# A nanobody against CutA, mutation by mutation

The starting design is a 118-residue nanobody that the model cannot place with any certainty on its target, the bacterial divalent-cation tolerance protein CutA. All structures and outcomes here come from computed predictions, not from measurements.

Target sequence: MSHSTRMLFCTCGDEQEASALAHYLIEEKLAACVNIIPKVQSVYEWNGKVESDTELLLIIKTSKLKLQSLKDAIKQKHSYDSPELISFKIDDGLPEYLSWIEAQTK

Starting nanobody: QVQLVESGGGLVQPGGSLRLSCAASGFTFSDHAMTWVRQAPGKGPEWIAVITKGGWEYRTDSTKGRFTISRDNAKNTLYLQMTSLKPEDTALYYCAKGLGRRNEFPYRGPGTQVTVSS

A model of the two together, with the target as the first chain:
């Protein structure tokens, strides 16, 4: 019943880019599912000042097996030089869904 | 220091074509996404196309696929092929290093003027 599934957050500044990244990850079997959340407000410090932008958030479901390849693909295909891409272990879930994530990312 | 120099602008009739070039120096060109931006009189800057270091292209809807961005990493050069030009494409066109979160272009060239008029 143990699974090695991962969830990642990645942000994009452009709707076309978010869609292109999501489709690429699925087509190359680097992810099983990607949710795209529009109109995320990003607040951060930049050059000594607090800034605010509107971006899109990708929630990416994948397996540990594909994690490094997924990170490499995002690094190469993202328009930002230093994109946000952070990973979380999926602690638990519906077993059939977690197995599906692993099956889709073989 | 980052240097970007655009060329290829000019006066063209509606329906015409132009190819813009951007010569880059002072940084490792192949390690960065590159962007074409335009600024029409009395308007703010509008990014129109970006090409990633891996060669993926993203384009704004406003050009409706009439513009194609490309890069030649061996020559440190960025290109914009423009076709079916319209009067509303009249603007200063400049290239920029990267496409940041704030739609700001601190590492840009001086631009090349494109004027589309009968």
């Amino acid at each position: 019943m143990s699974h090695s599934t991962r969830m990642l957050f990645c942000t994009c500044g452009d709707e076309q880019e978010a869609s292109a990244l999501a489709h690429y990850l699925i087509e190359e079997k680097l992810a099983a599912c990607v949710n795209i959340i529009p109109k995320v407000q990003s607040v951060y410090e930049w050059n000594g000042k607090v800034e605010s932008d509107t971006e899109l958030l990708l929630i990416i479901k994948t397996s540990k097996l594909k994690l490094q390849s997924l990170k490499d693909a995002i690094k190469q295909k993202h328009s930002y030089d230093s994109p946000e891409l952070i990973s979380f272990k999926i602690d638990d879930g519906l077993p059939e869904y977690l197995s599906w994530i692993e099956a889709q990312t073989k | 220091q980052v240097q970007l120099v655009e060329s290829g602008g000019g006066l063209v009739q509606p329906g015409g074509s132009l190819r813009l070039s951007c010569a880059a120096s002072g940084f490792t060109f192949s390690d960065h996404a590159m962007t074409w931006v335009r600024q029409a009189p009395g308007k703010g800057p509008e990014w129109i196309a970006v090409i990633t270091k891996g060669g993926w292209e993203y384009r704004t809807d406003s050009t409706k696929g009439r513009f194609t961005i490309s890069r030649d990493n061996a020559k440190n050069t960025l290109y914009l092929q423009m076709t079916s030009l319209k009067p509303e494409d009249t603007a200063l066109y400049y290239c920029a290093k990267g496409l940041g979160r704030r739609n700001e272009f601190p590492y840009r060239g001086p631009g090349t003027q494109v004027t589309v008029s009968s």

Residues are numbered sequentially along each chain, not by an antibody scheme. Each candidate mutates the best nanobody so far, the incumbent.

## The CDR2 and CDR3 loops

The first candidate carries T52N in CDR2, where the threonine has no assignable partner. According to the structural model, the mutation decreases binding, so the starting design stays. The asparagine version has no settled position either, which leaves no contacts to explain the loss.

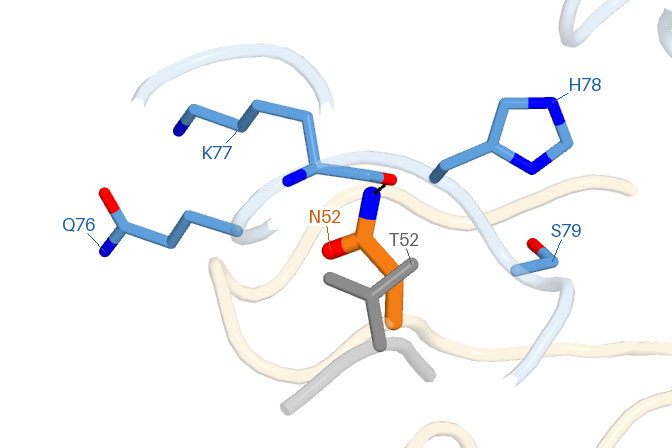
T52N is shown near target Q76, K77, H78 and S79, with the old side chain gray, the new one orange and the target's residues blue. Each close-up shows one of several predicted models, with close polar atoms joined by dashes; only those that persist from model to model count as bonds in the text.

R102F replaces a CDR3 arginine, also without known partners, by an aromatic ring. After this mutation the nanobody is expected to bind as before, and R102 is retained. Its placement on CutA remains uncertain.

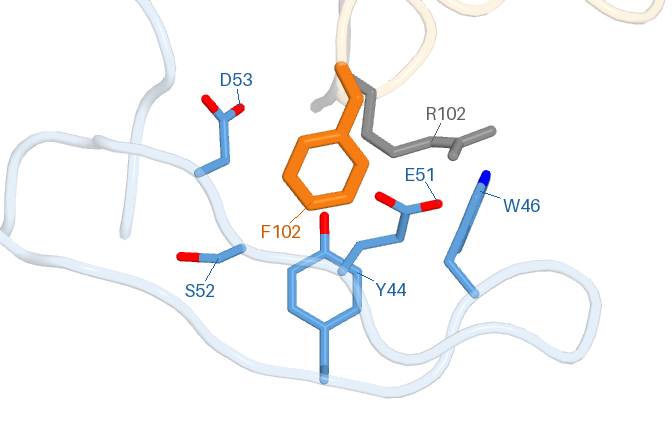
R102F is shown with target Y44, W46, E51, S52 and D53.

G100F puts the same ring on a nearby glycine with no defined contacts. Predicted affinity stands above that of the starting design, and this candidate becomes the incumbent. The nanobody now has a definite seat, with F100 against target Y44 and W46. The ring probably supplies an aromatic anchor, and replacing glycine may also make the loop less floppy.

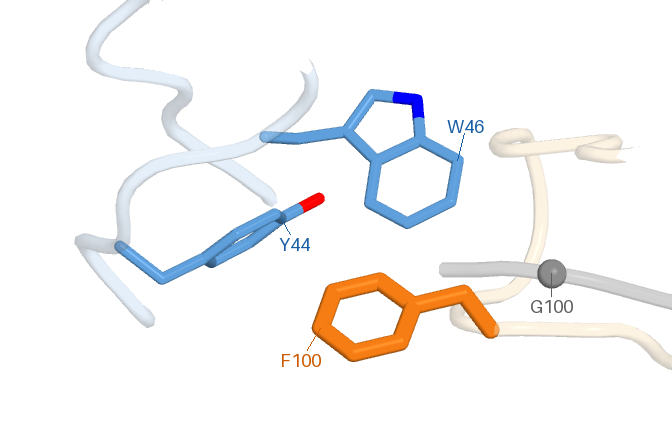
G100F is shown beside target Y44 and W46.

T52A and R101W come together. In the incumbent, T52 hydrogen-bonds to the backbone of target Q76 and rests on K77, while R101 lies against target Y44, E55 and Y80, forming a salt bridge with E55. In the model, the pair weakens binding and is dropped. The placement becomes uncertain again. Alanine has no hydroxyl and tryptophan no charge, so either lost interaction could be responsible.

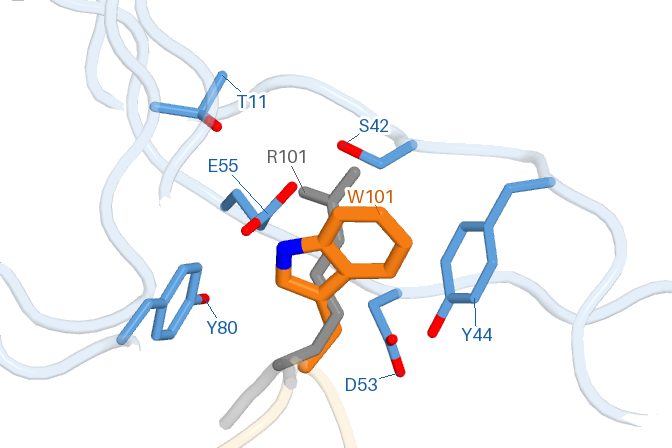
R101W is shown among target residues including Y44, D53, E55 and Y80.

## CDR3 between target W46 and D81

The next candidate combines G98A with E104Q. G98 only grazes target D81, while E104 lies against target Y44 and W46 and hydrogen-bonds to both, with its negative charge near target E51. After both mutations the nanobody is predicted to bind about as well as before, and neither is kept.

A98 makes a main-chain hydrogen bond with the backbone of target D81, and nanobody R102 reaches target Y80. Q104 keeps only its contact with target W46, however, while nanobody F100 and P106 leave that tryptophan and R101 loses its close fit against target E55. The gains and losses may simply cancel.

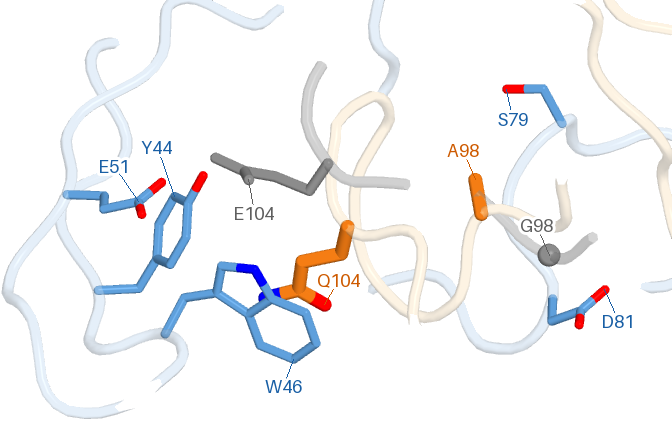
E104Q and G98A are shown with target Y44, W46, E51, S79 and D81.

L99A trims a leucine that leans on target S79 and Y80 and shares a backbone hydrogen bond with target D81. Computed affinity rises above the incumbent's, so L99A is carried forward with G100F. Alanine preserves the backbone bond but gives up the leucine's packing, and nanobody E104 loses its hydrogen bond to target W46. These losses do not explain a gain, though the leucine may have crowded the loop.

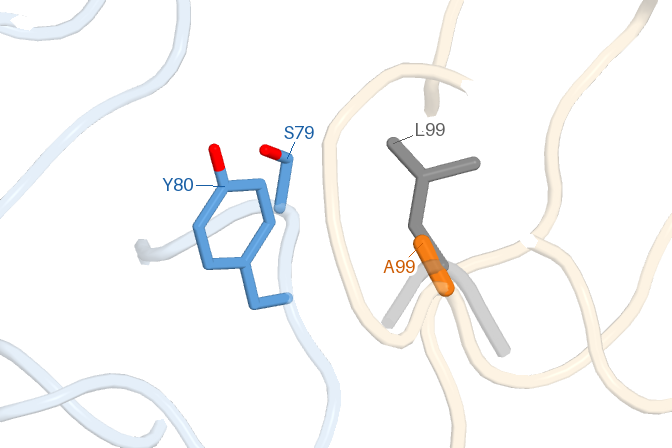
L99A is shown next to target S79 and Y80.

P106H replaces a proline that sits against target W46. The model predicts decreased binding, and proline stays. H106 finds a hydrogen bond to target N47, but nanobody K53 parts from target Q76, A99 loses its backbone bond to target D81, and F100 leaves target Y44. Such scattered losses suggest that the rigid proline helps hold CDR3 in a shape that seats the whole nanobody.

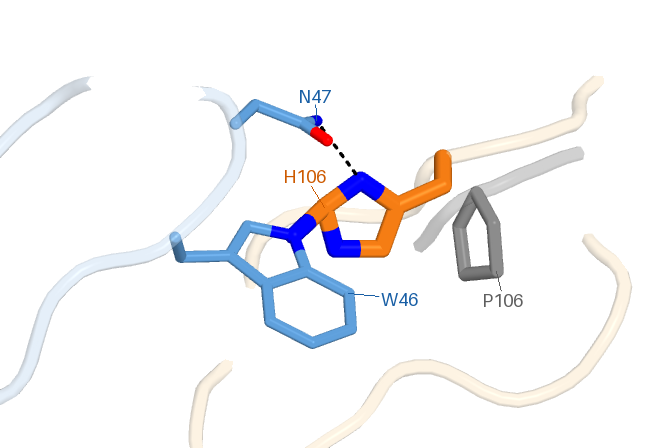
P106H is shown with target W46 and N47.

## Around target D14 to E17 and K77 to D81

Y58D changes a CDR2 tyrosine that lies against target E17 and hydrogen-bonds to the backbone of target K77. Afterward the nanobody is predicted to bind far more loosely, and the mutation is discarded. The model can no longer place it reliably. Aspartate lacks the ring's surface and reach, and it would presumably bring a negative charge near target E17.

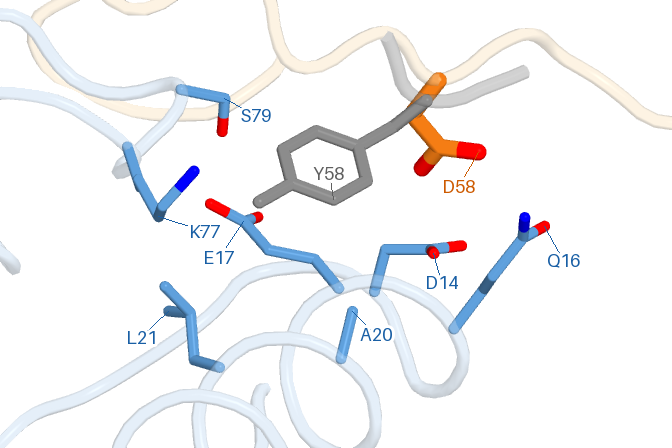
Y58D is shown among target residues including D14, Q16, E17 and K77.

G98D introduces aspartate at the CDR3 glycine that skims target D81. Predicted affinity stands above the incumbent's, and G98D joins L99A and G100F. D98 presses against target D81 despite their like charges, while nanobody H32 loses its hydrogen bond to that residue and A33 loses contact with target S79. The added packing or a change in loop shape might help, but the contacts give no convincing explanation.

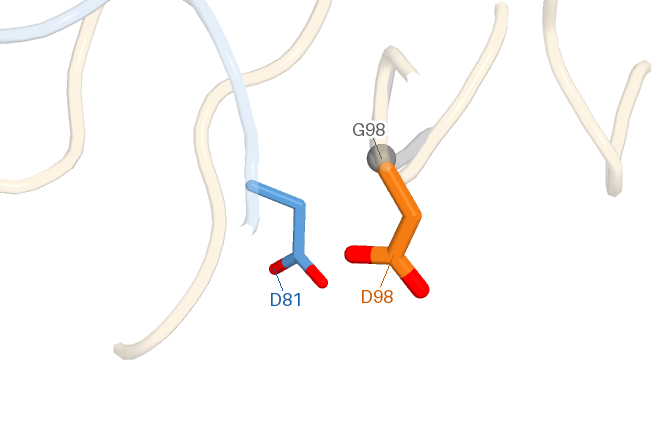
G98D is shown beside target D81.

R102Y replaces an arginine that now rests on target D14 and forms a salt bridge with it. According to the model, binding decreases, so arginine remains. Y102 lies against target G13 and makes a backbone hydrogen bond to target Y80. Elsewhere, nanobody W47 meets target D14, and nanobody E104 comes near the similarly charged target D53. The new contacts apparently do not repay the less favorable electrostatics.

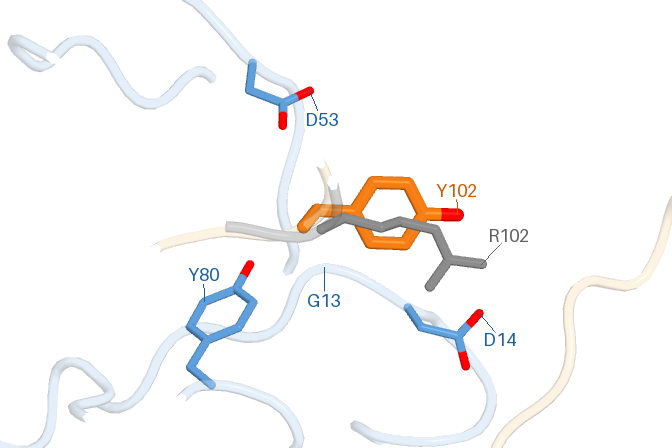
R102Y is shown with target G13, D14, D53 and Y80.

H32Y in CDR1 is paired with Y58N. H32 only brushes target D81, whereas Y58 lies across target Q16 and E17 and bonds to the backbone of target K77. After these mutations the nanobody is expected to bind much more weakly, and both are dropped.

Y32 is as marginal a contact as the histidine. N58 hydrogen-bonds to target D14, and target Q16 gains a bond from nanobody D61 while losing one from the backbone of nanobody R59. Given Y58D, the missing ring is the likelier cause, although this candidate does not separate the two mutations.

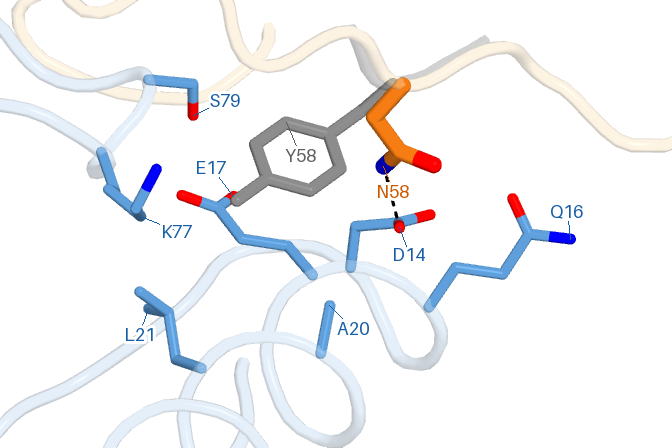
Y58N is shown among target residues including D14, Q16, E17 and K77.

## CDR2 on the helices, CDR3 on the strands and loops

T52F puts a large ring in place of the threonine that bonds to the backbone of target Q76 and touches K77. Modelled affinity falls far below the incumbent's, and threonine stays. No dependable binding geometry survives. Phenylalanine cannot make the side-chain hydrogen bond and is probably too bulky. Since polar asparagine also fared worse, albeit in the starting design, threonine's shape may matter along with its hydroxyl.

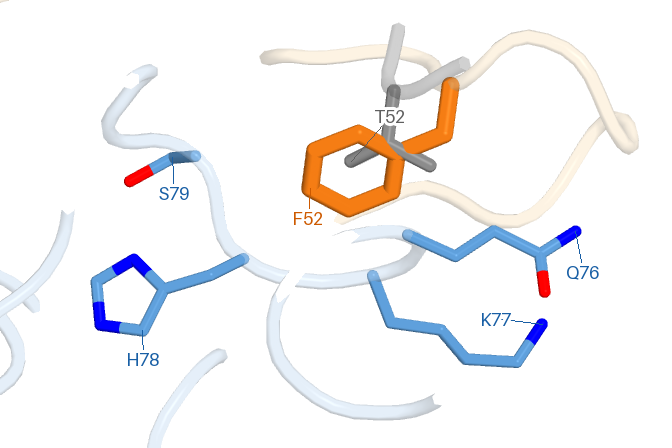
T52F is shown near target Q76, K77, H78 and S79.

R59S shortens a CDR2 arginine whose backbone hydrogen-bonds to target Q16. In the model, binding is essentially unaffected, and the incumbent stands. S59 makes the same bond, and nanobody K53 picks up a contact with target K75. A position that works through its main chain can plausibly tolerate a quite different side chain.

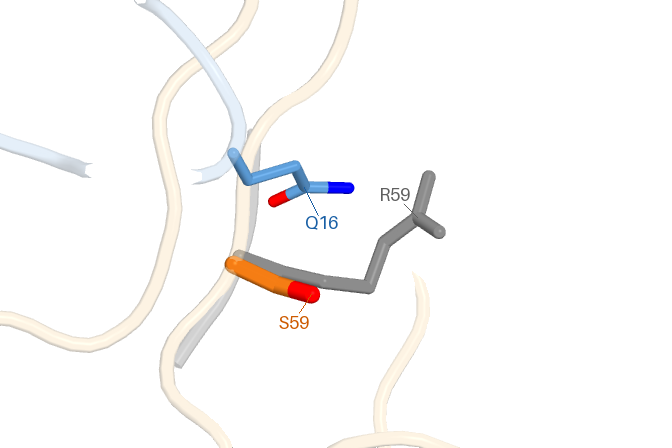
R59S is shown beside target Q16.

F100W and F105Y enlarge two CDR3 rings. F100 nestles against target Y44 and W46, while F105 makes only glancing contact with W46. With both mutations the nanobody is predicted to bind more loosely, so neither is kept.

W100 touches target W46 and S82 but not Y44, and Y105 stays peripheral. Nanobody A99 loses a contact it has by now made with target Y80, and R101 loses its salt bridge to target E55. The larger indole may displace the loop, though a contribution from F105Y cannot be excluded.

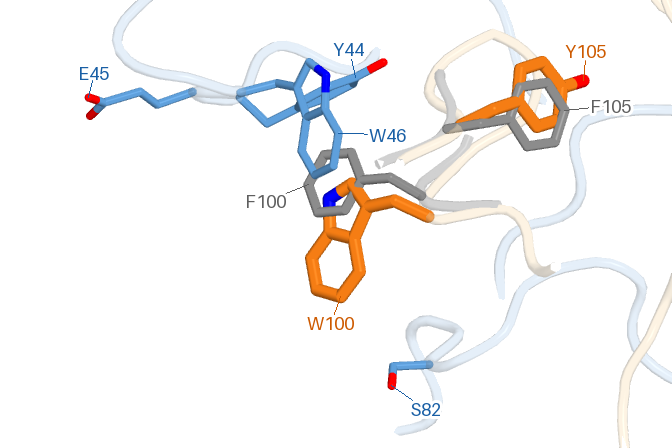
F100W and F105Y are shown with target Y44, E45, W46 and S82.

D98N swaps the aspartate lying against target D81 for a neutral amide of similar size. Predicted affinity stands far below the incumbent's, and aspartate is retained. N98 only skims target S79 and D81. Nanobody H32 and A33 re-engage target D81 and S79, respectively, while nanobody A99 and R101 leave target Y80 and F100 leaves target Y44.

Simple charge repulsion would suggest the opposite result. Glycine and asparagine both allow those CDR1 contacts and both fare worse than aspartate, so D98 may favor a seating that relies more on CDR3. Why it would do so is unclear.

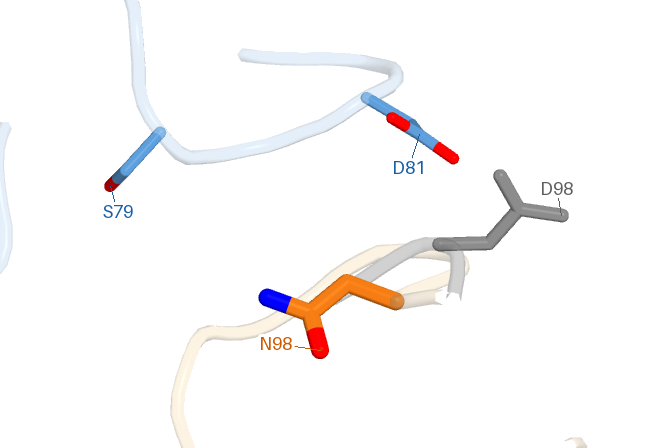
D98N is shown with target S79 and D81.

K53E reverses the charge of a CDR2 lysine that rests against target Q76. The model predicts weaker binding, and lysine stays. E53 keeps that contact and adds a salt bridge to target K75, so its contacts do not account for the loss. Perhaps another negative charge is unwelcome at a site already rich in acidic residues.

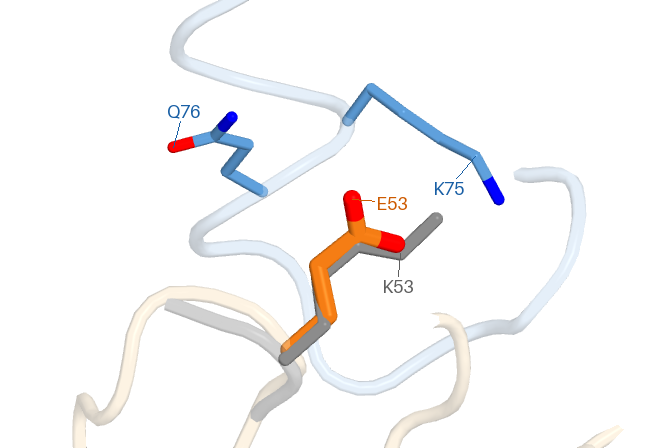
K53E is shown beside target K75 and Q76.

D31K and E104R turn two acidic residues basic. D31 in CDR1 has no consistent partner, while E104 sits against target Y44 and W46, hydrogen-bonds to Y44 and lies near target E51. After these mutations the nanobody is predicted to bind tighter, and both are carried forward.

R104 preserves the aromatic contacts and the hydrogen bond, lies along target E51 and forms salt bridges with target E51 and D53. Nanobody K53 gains a bond to the backbone of target D81, and R102 reaches target G13. K31 still has no regular partner. Turning repulsion into attraction at position 104 is a plausible explanation, but neither mutation is tested alone, so the gain belongs to the pair.

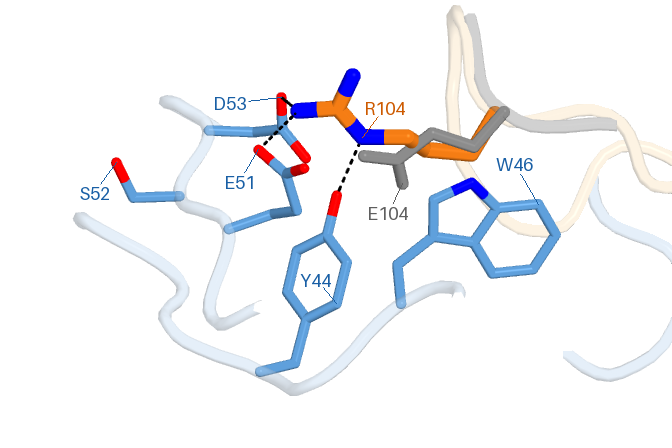
E104R is shown with target Y44, W46, E51, S52 and D53.

## The whole interface

The best design carries D31K, G98D, L99A, G100F and E104R. It has a confidently modelled interface and is predicted to bind far better than the starting nanobody.

Final nanobody: QVQLVESGGGLVQPGGSLRLSCAASGFTFSKHAMTWVRQAPGKGPEWIAVITKGGWEYRTDSTKGRFTISRDNAKNTLYLQMTSLKPEDTALYYCAKDAFRRNRFPYRGPGTQVTVSS

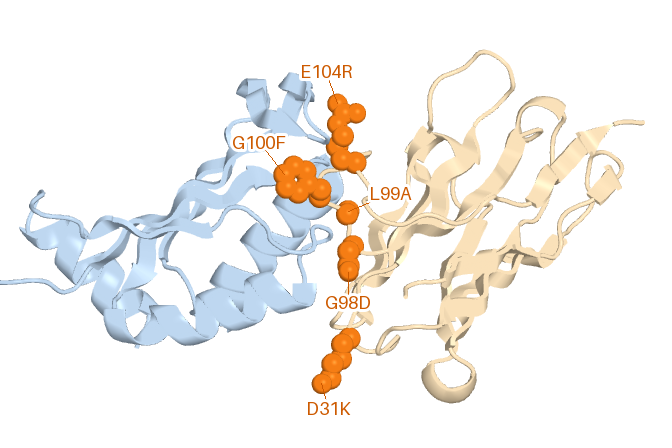
The whole final complex is shown with the target pale blue, the nanobody pale orange and the side chains that differ from the start as orange spheres.

In CDR2, the predictions favor a small hydroxyl-bearing threonine at 52 and a tyrosine at 58, bonded to the target backbone at Q76 and K77, respectively. They prefer lysine to glutamate at 53, which ends up in a salt bridge with target D81, while position 59 accepts serine as readily as arginine. Nanobody W56 covers target A20, L21, Y24 and K77, and nanobody V50 and G54 also make contact, but these positions are untested.

In CDR3, they favor aspartate at 98, a small alanine at 99, phenylalanine at 100 against target Y44 and W46, and proline at 106. Around that aromatic contact, arginines meet the target's acids: R101 pairs with E55, R102 with D14, and R104, introduced together with K31, with E51 and D53.

The predictions argue most strongly against a bulky ring at 52, a short polar residue at 58 and asparagine at 98. They also discourage trading away the salt bridge at 102 or the proline at 106. Positive charge generally suits this acidic site in the models, but D98 shows that an apparent charge clash is worth testing before it is designed away.